# Designing a nanobody against a phage integrase family recombinase

The target is a site-specific recombinase of the phage integrase family, from Enterobacteriaceae.

Target sequence: MSIKKLDDGRYEVDIRPRGRDGKRIRRKFERKAEAVAFERYTIAYASQKEWAGQRADRRTLSELLDIWWKYHGQNHEHGTKEFNHLLKTISGIGDIPVSRMSKRALMDYRSMRLRDGISAATINRDMYRLSGMFTKLIQLDEFSGQHPIPTDCRHWRRPTLK

Starting nanobody, numbered sequentially along the chain: QVQLVESGGGSVQAGGSLRLSCAASGRTSGIILMAWFRQAPGKERENVAVIFFNSGSTYYAESVKGRFTISRDNAKNTVYLQMNSLKPEDTAVYYCAALETSSRYAPGGNFFQYWGQGTQVTVSS

Folding the sequences together gives this model.
């Protein structure tokens, strides 16, 4: 299956721990126990890395904005205007590590902006632009893991009246 | 705390050049980018240029692209704005600003935590 005994007596591990679209890993070992340990470690590490990829990413929102600007925004029509809005939004949220993005952080941002007299519609555009930055970073393979902007934070709804 | 000290402002004829400087002092290790803003009379403050400390990447407003250059001294937390081919429209108070990772947001609706006092640039016809 993922481990096979070769003609020379060694054991080959041949796996794609992240599925069909993931990196293929091939290694040979003198002992079967080593091959089994490597397989288990590699699968566990890949699963942990994918789950924690967003959480382990130490880059801050402004560092990700830098990447977005370098590879996309400066060549994109209206990119200058988008950059200014993204920078303002990131400054309002705080330049936190992306691993600390949360619904609470976005709700705190919304509350702050509402107190400053900014409309809900404008805040929704802030969230759309921020979401679009991460979508583009994912498309560019510059960000991995789950999209850090929850779906229900991309279009804030009015509370239901009783 | 971070303090920003601007210098290099003044008056110049159209087509001339000026070089602005902004020295950051105090607890500067958390600064991740610095920027120049300007405010002309009766107008809102606008971002002119940004330099990211990590990558060295630069951003320019469309109105100044190709004429202005933001740079920094690698040994210091000092940024410069080289302003060439100046136009009367560039007349404004120019502000230096810094973004630090230690704060969650810019207080009072400001984009940045730290601002200089501003330096006047006047471009005559």
């Amino acid at each position: 299956m993922s481990i096979k005994k070769l003609d020379d007596g060694r054991y080959e591990v041949d796996i794609r721990p992240r599925g069909r679209d993931g990196k293929r890993i091939r290694r040979k070992f003198e002992r079967k126990a080593e091959a089994v340990a490597f397989e288990r470690y590699t699968i566990a590490y890949a699963s942990q890395k994918e789950w924690a990829g967003q959480r382990a990413d130490r880059r801050t929102l402004s560092e990700l904005l830098d990447i977005w600007w370098k590879y996309h925004g400066q060549n994109h029509e209206h990119g200058t205007k988008e950059f200014n809005h993204l920078l303002k939004t990131i400054s309002g949220i705080g330049d936190i590590p992306v691993s600390r993005m949360s619904k609470r952080a976005l709700m705190d941002y919304r509350s702050m902006r509402l107190r400053d007299g900014i409309s809900a519609a404008t805040i929704n555009r802030d969230m759309y632009r921020l979401s679009g930055m991460f979508t583009k970073l994912i498309q560019l393979d510059e960000f991995s893991g789950q999209h850090p902007i929850p779906t229900d934070c991309r279009h804030w709804r009015r509370p239901t009246l009783k | 705390q971070v303090q920003l000290v601007e210098s290099g402002g003044g008056s110049v004829q159209a087509g001339g050049s000026l070089r602005l400087s902004c020295a950051a002092s105090g607890r500067t290790s958390g600064i991740i980018l610095m920027a120049w803003f300007r405010q002309a009379p009766g107008k809102e403050r606008e971002n002119v240029a940004v330099i990211f400390f990590n990558s060295g990447s630069t951003y320019y407003a469309e109105s100044v692209k190709g004429r202005f250059t933001i740079s920094r001294d690698n040994a210091k937390n000092t940024v410069y704005l080289q302003m060439n081919s100046l136009k009367p429209e560039d007349t404004a108070v120019y502000y230096c600003a810094a973004l630090e990772t230690s704060s969650r947001y810019a207080p009072g609706g400001n984009f940045f935590q730290y601002w200089g006092q501003g330096t006047q640039v006047t471009v005559s016809s």

All structures and binding outcomes here are inferred by computation rather than measured.

## 1. S57Y

With S57Y in CDR2, predicted binding is far weaker than for the starting design, which stays as the working design. The binder's Ser57 hydrogen-bonds to target Asp66, whereas the tyrosine variant cannot be placed reliably on the target. Tyrosine also carries a hydroxyl, but its side chain is probably too large for this spot.

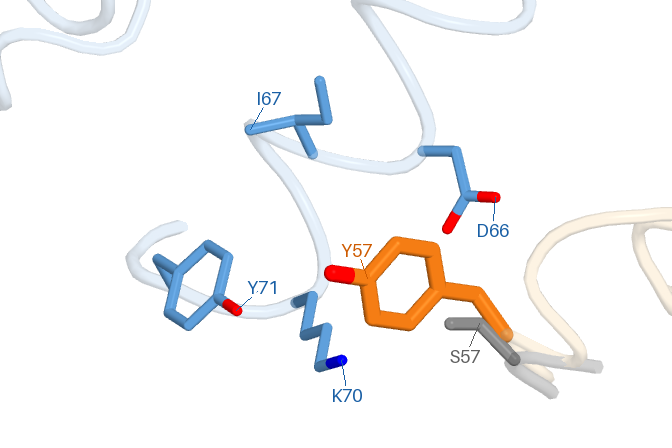
S57Y is laid onto the earlier design's pose near target Asp66, Ile67, Lys70 and Tyr71, with the old side chain gray, the new one orange and target residues blue. Only one of the repeated predictions is pictured each time, with dashes for its possible hydrogen bonds; only those that persist from model to model count as bonds in the text.

## 2. N54K

N54K in CDR2 is predicted to make the nanobody a more potent binder than the working design. Asn54 only grazes target Glu63, while Lys54 forms a salt bridge with it. A longer, positively charged side chain suits this acidic stretch of helix, which likely explains the gain. N54K is carried forward.

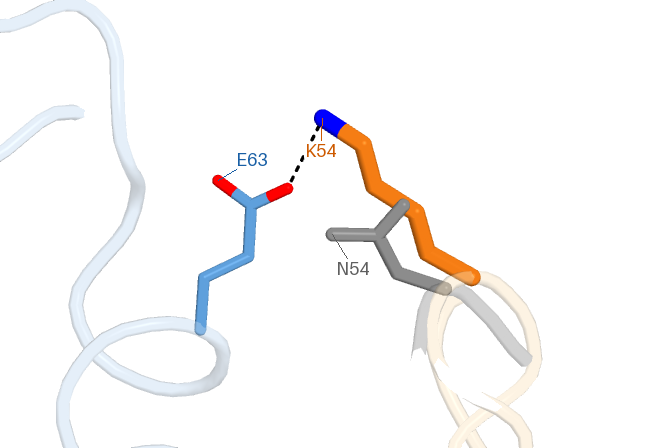
N54K is shown with target Glu63.

## 3. L33I

With L33I in CDR1, the modelled nanobody plausibly binds worse than the working design, so Leu33 stays. Both isomers make only light contact with target Ser62 and Leu87, and the contacts do not explain the loss.

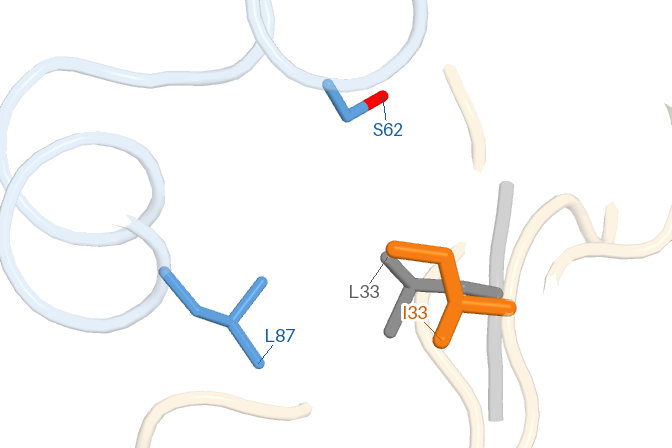
L33I is shown with target Ser62 and Leu87.

## 4. R104Y

The prediction for R104Y in CDR3 is impaired binding relative to the working design. Arg104 brushes target Gly92, and Tyr104 instead brushes Gly94 in the adjoining target loop. Elsewhere, the binder's Phe111 gains contact with target Leu87. Losing the positive charge may matter, but these contacts give no clear cause. Arg104 is retained.

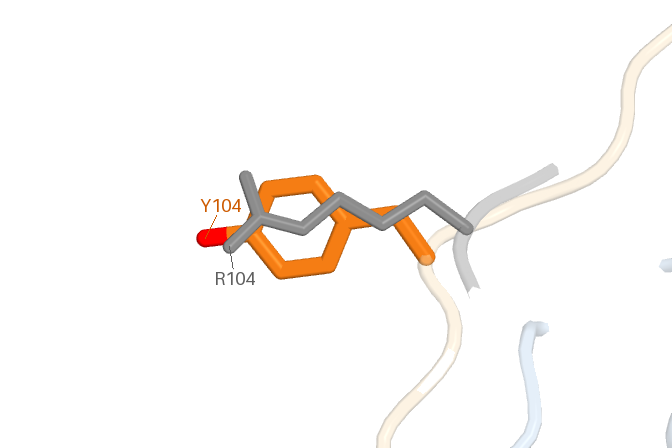
R104Y is shown with the old binder laid onto the new pose and no target residue near enough to draw.

## 5. T58W

With T58W in CDR2, computed binding is much weaker than for the working design. Position 58 keeps its backbone hydrogen bond to target Trp69, but the nanobody shifts. Its Phe111 gains contact with target Leu87, while its Phe112 loses contact with that residue. The hydrogen bonds from binder Asn47 to target Asn84 and from binder Ser57 to target Asp66 also disappear.

Accommodating the bulky indole seems to cost interactions elsewhere, so even a residue that binds through its backbone can be sensitive to replacement. Thr58 stays.

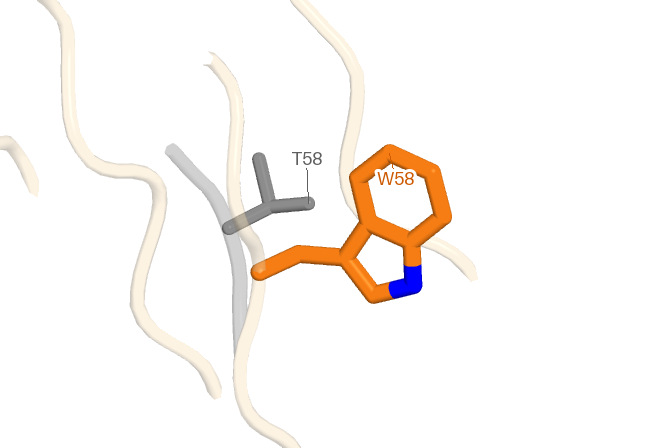
T58W is shown with no target residue close enough to draw.

## 6. Y59R

Y59R in CDR2 is expected to leave the binder far less potent than the working design, and it is dropped. Tyr59 rests against target Trp69, Thr80 and Phe83, whereas arginine yields no dependable binding arrangement. This largely aromatic patch probably favors a flat ring over a flexible, charged chain.

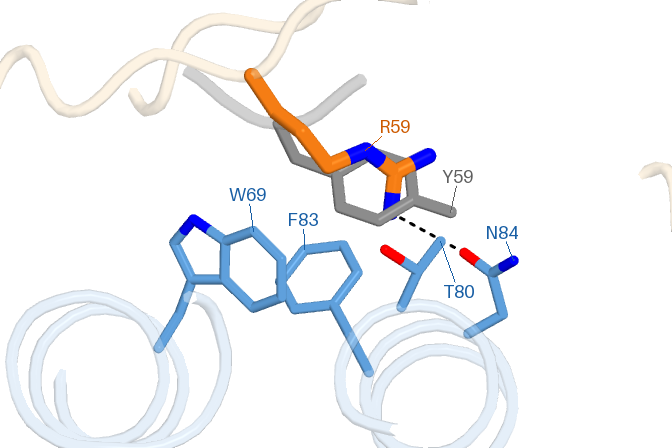
Y59R is shown with target Trp69, Thr80, Phe83 and Asn84.

## 7. S57K

Carrying S57K, the modelled nanobody plausibly binds far worse than the working design. Ser57 offers a hydrogen bond to target Asp66, but with lysine the binder's placement becomes uncertain. Although lysine complements aspartate in charge, it fares as poorly as tyrosine, suggesting that small size matters more here. Ser57 stays.

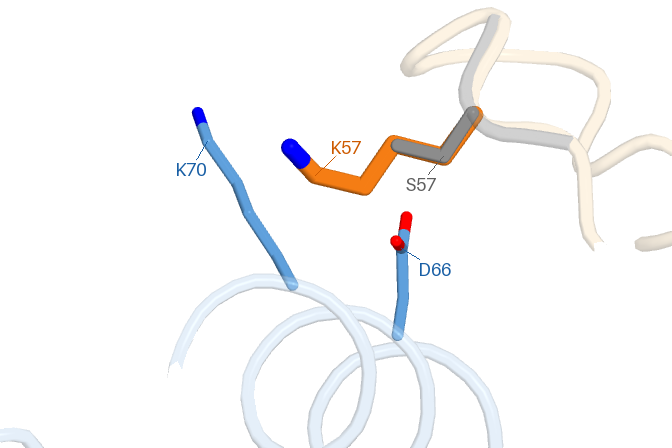
S57K is laid onto the earlier design's pose beside target Asp66 and Lys70.

## 8. I32V

For I32V in CDR1, the computed result is improved binding over the working design. Ile32 lies against Asp95 in a target loop, while Val32, one carbon smaller, only skims target Asp95 and Ser62. Less hydrophobic bulk beside a charged group may help, though the contacts alone do not establish why. I32V joins N54K in the working design.

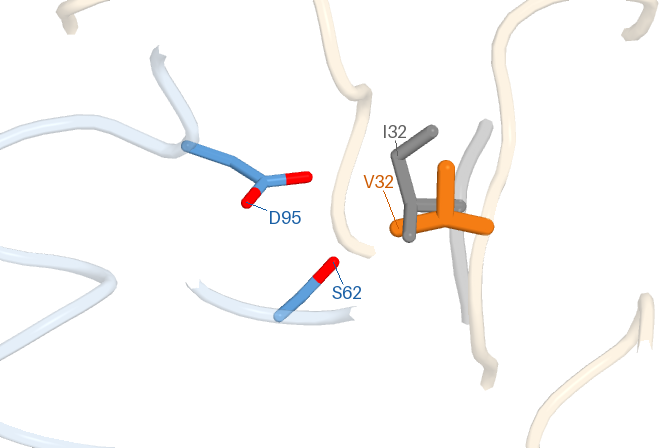
I32V is shown with target Ser62 and Asp95.

## 9. S57Y

With S57Y added to the updated working design, predicted binding is far weaker. Once again, giving up the serine that hydrogen-bonds to target Asp66 leaves no trustworthy model of the complex. The replacements at binder positions 32 and 54 apparently do not make room for tyrosine, and Ser57 is kept.

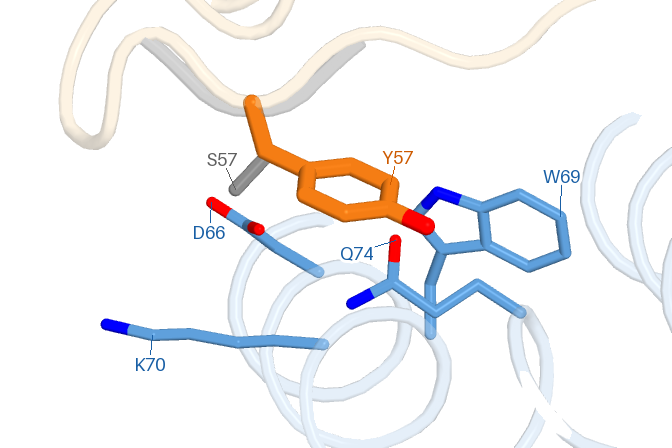
S57Y is laid onto the earlier design's pose near target Asp66, Trp69, Lys70 and Gln74.

## 10. F52I

F52I in CDR2 is predicted to make the binder much less potent than the working design. Phe52 spans target Leu65, Asp66 and Phe83, but Ile52 keeps only the Asp66 contact. Isoleucine is hydrophobic too, yet it seems to lack the ring's reach toward the two nonpolar partners. Phe52 stays.

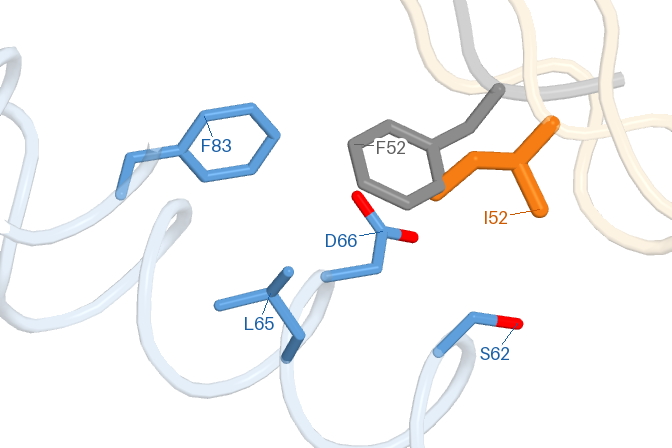
F52I is shown with target Ser62, Leu65, Asp66 and Phe83.

## 11. L33I

With L33I, the modelled nanobody plausibly binds about as well as the working design, which keeps Leu33. Either residue again sits in marginal contact with target Ser62 and Leu87. The same replacement is unfavorable in design 3, so its effect may depend on the neighboring binder residue, now Val32.

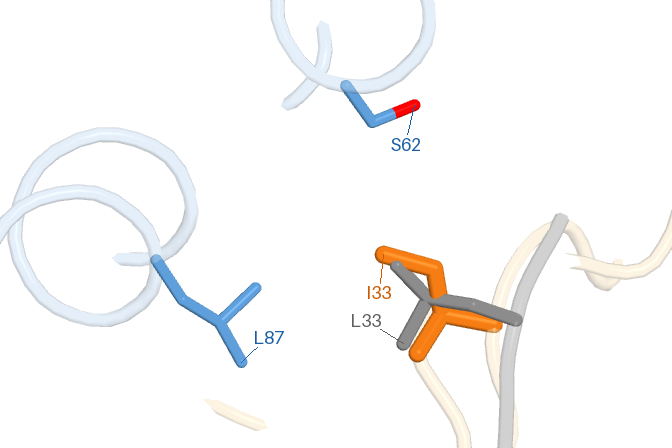
L33I is shown beside target Ser62 and Leu87.

## 12. S55G

The prediction for S55G in CDR2 is essentially unaltered binding relative to the working design. Ser55 hydrogen-bonds to target Asp66, and Gly55 does so through its backbone. The main chain apparently suffices to satisfy the aspartate here. With no gain, Ser55 is retained.

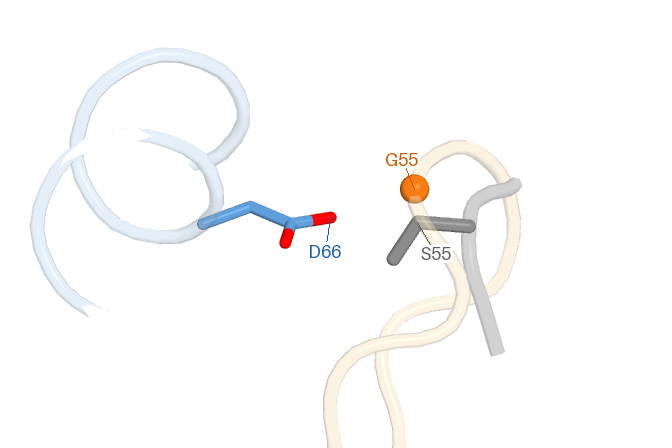
S55G is shown with target Asp66.

## 13. Y59S

With Y59S in place, computed binding is far weaker than for the working design. Tyr59 covers target Trp69, Thr80 and Phe83, while the serine variant finds no well-defined position on the target. Serine keeps a hydroxyl but lacks the ring, which points to the ring as the important feature. Tyr59 stays.

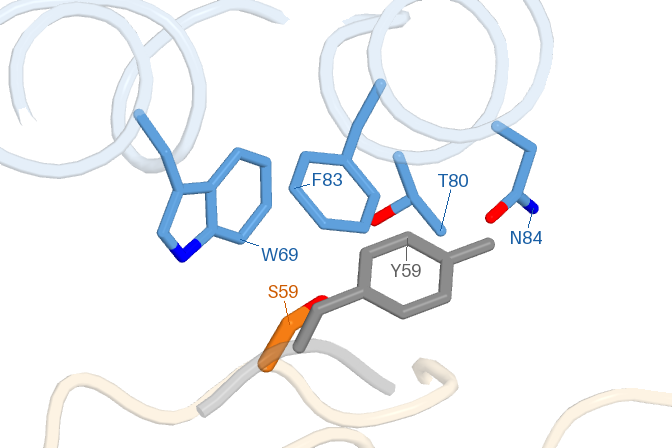
Y59S is shown with target Trp69, Thr80, Phe83 and Asn84.

## 14. Y59L

Y59L is expected to render the binder far less potent than the working design, so it too is dropped. In place of tyrosine's fit against target Trp69, Thr80 and Phe83, leucine gives no reliable complex. Charged, small polar and aliphatic side chains all fare badly here, consistent with a need for a broad aromatic face.

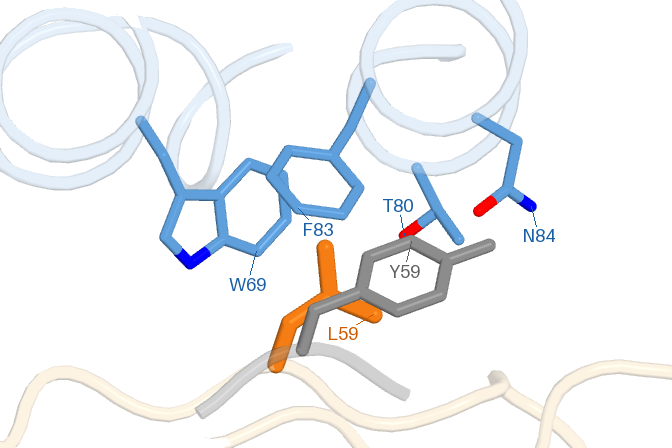
Y59L is shown with target Trp69, Thr80, Phe83 and Asn84.

## 15. Y105A

For Y105A in CDR3, the computed result is improved binding over the working design. Tyr105 has no consistent contact with the target, whereas Ala105 nestles against target Gly92. The binder's Gly109 also gains a backbone hydrogen bond to target Lys88. Glycine leaves a helix surface open to close approach, and a methyl group may let CDR3 settle there more readily than a large ring does. Y105A is kept.

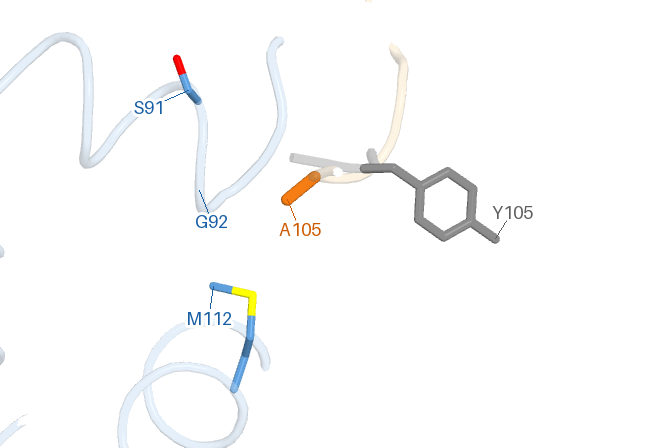
Y105A is shown with target Ser91, Gly92 and Met112.

## The resulting design

The best design combines I32V, N54K and Y105A. It is predicted to bind far better than the starting nanobody, and its interface is modelled with confidence.

Final sequence: QVQLVESGGGSVQAGGSLRLSCAASGRTSGIVLMAWFRQAPGKERENVAVIFFKSGSTYYAESVKGRFTISRDNAKNTVYLQMNSLKPEDTAVYYCAALETSSRAAPGGNFFQYWGQGTQVTVSS

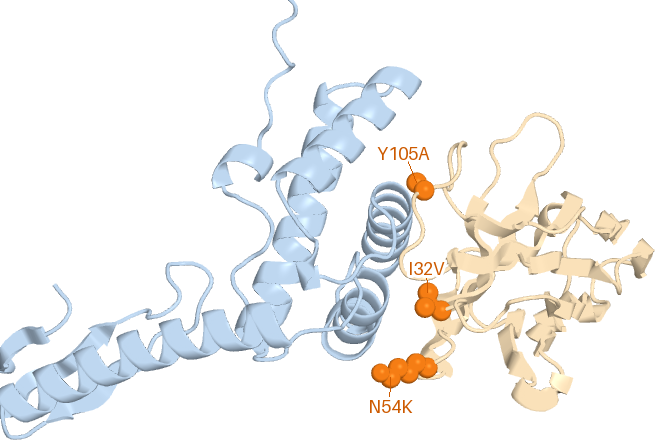
The whole final complex shows the target in pale blue and the binder in pale orange, with the I32V, N54K and Y105A side chains as orange spheres.

## What this target wants from a binder

The predictions favor a CDR2 with two aromatic anchors: Phe52 against target Leu65, Asp66 and Phe83, and Tyr59 against target Trp69, Thr80, Phe83 and Asn84. They also favor a positive charge at binder position 54 for target Glu63, and small hydrogen-bonding residues at binder positions 55 and 57 for target Asp66. Serine suits both positions, and glycine is tolerated at 55. In the framework, Asn47 and Glu62 add hydrogen bonds to target Asn84 and Thr80, respectively.

Near target Gly92 and Asp95, the predictions prefer compact binder side chains, Ala105 and Val32. CDR3 also supplies hydrophobic contacts from Leu99, Phe111 and Phe112 around target Ser91, and hydrogen bonds from Thr101 and Ser102 to target Asp95, although no replacement tests these residues.

The predictions argue most strongly against removing the binder's rings at 52 and 59, or placing a large side chain at 57 or tryptophan at 58. They also disfavor tyrosine in place of Arg104, and show no benefit from isoleucine in place of Leu33.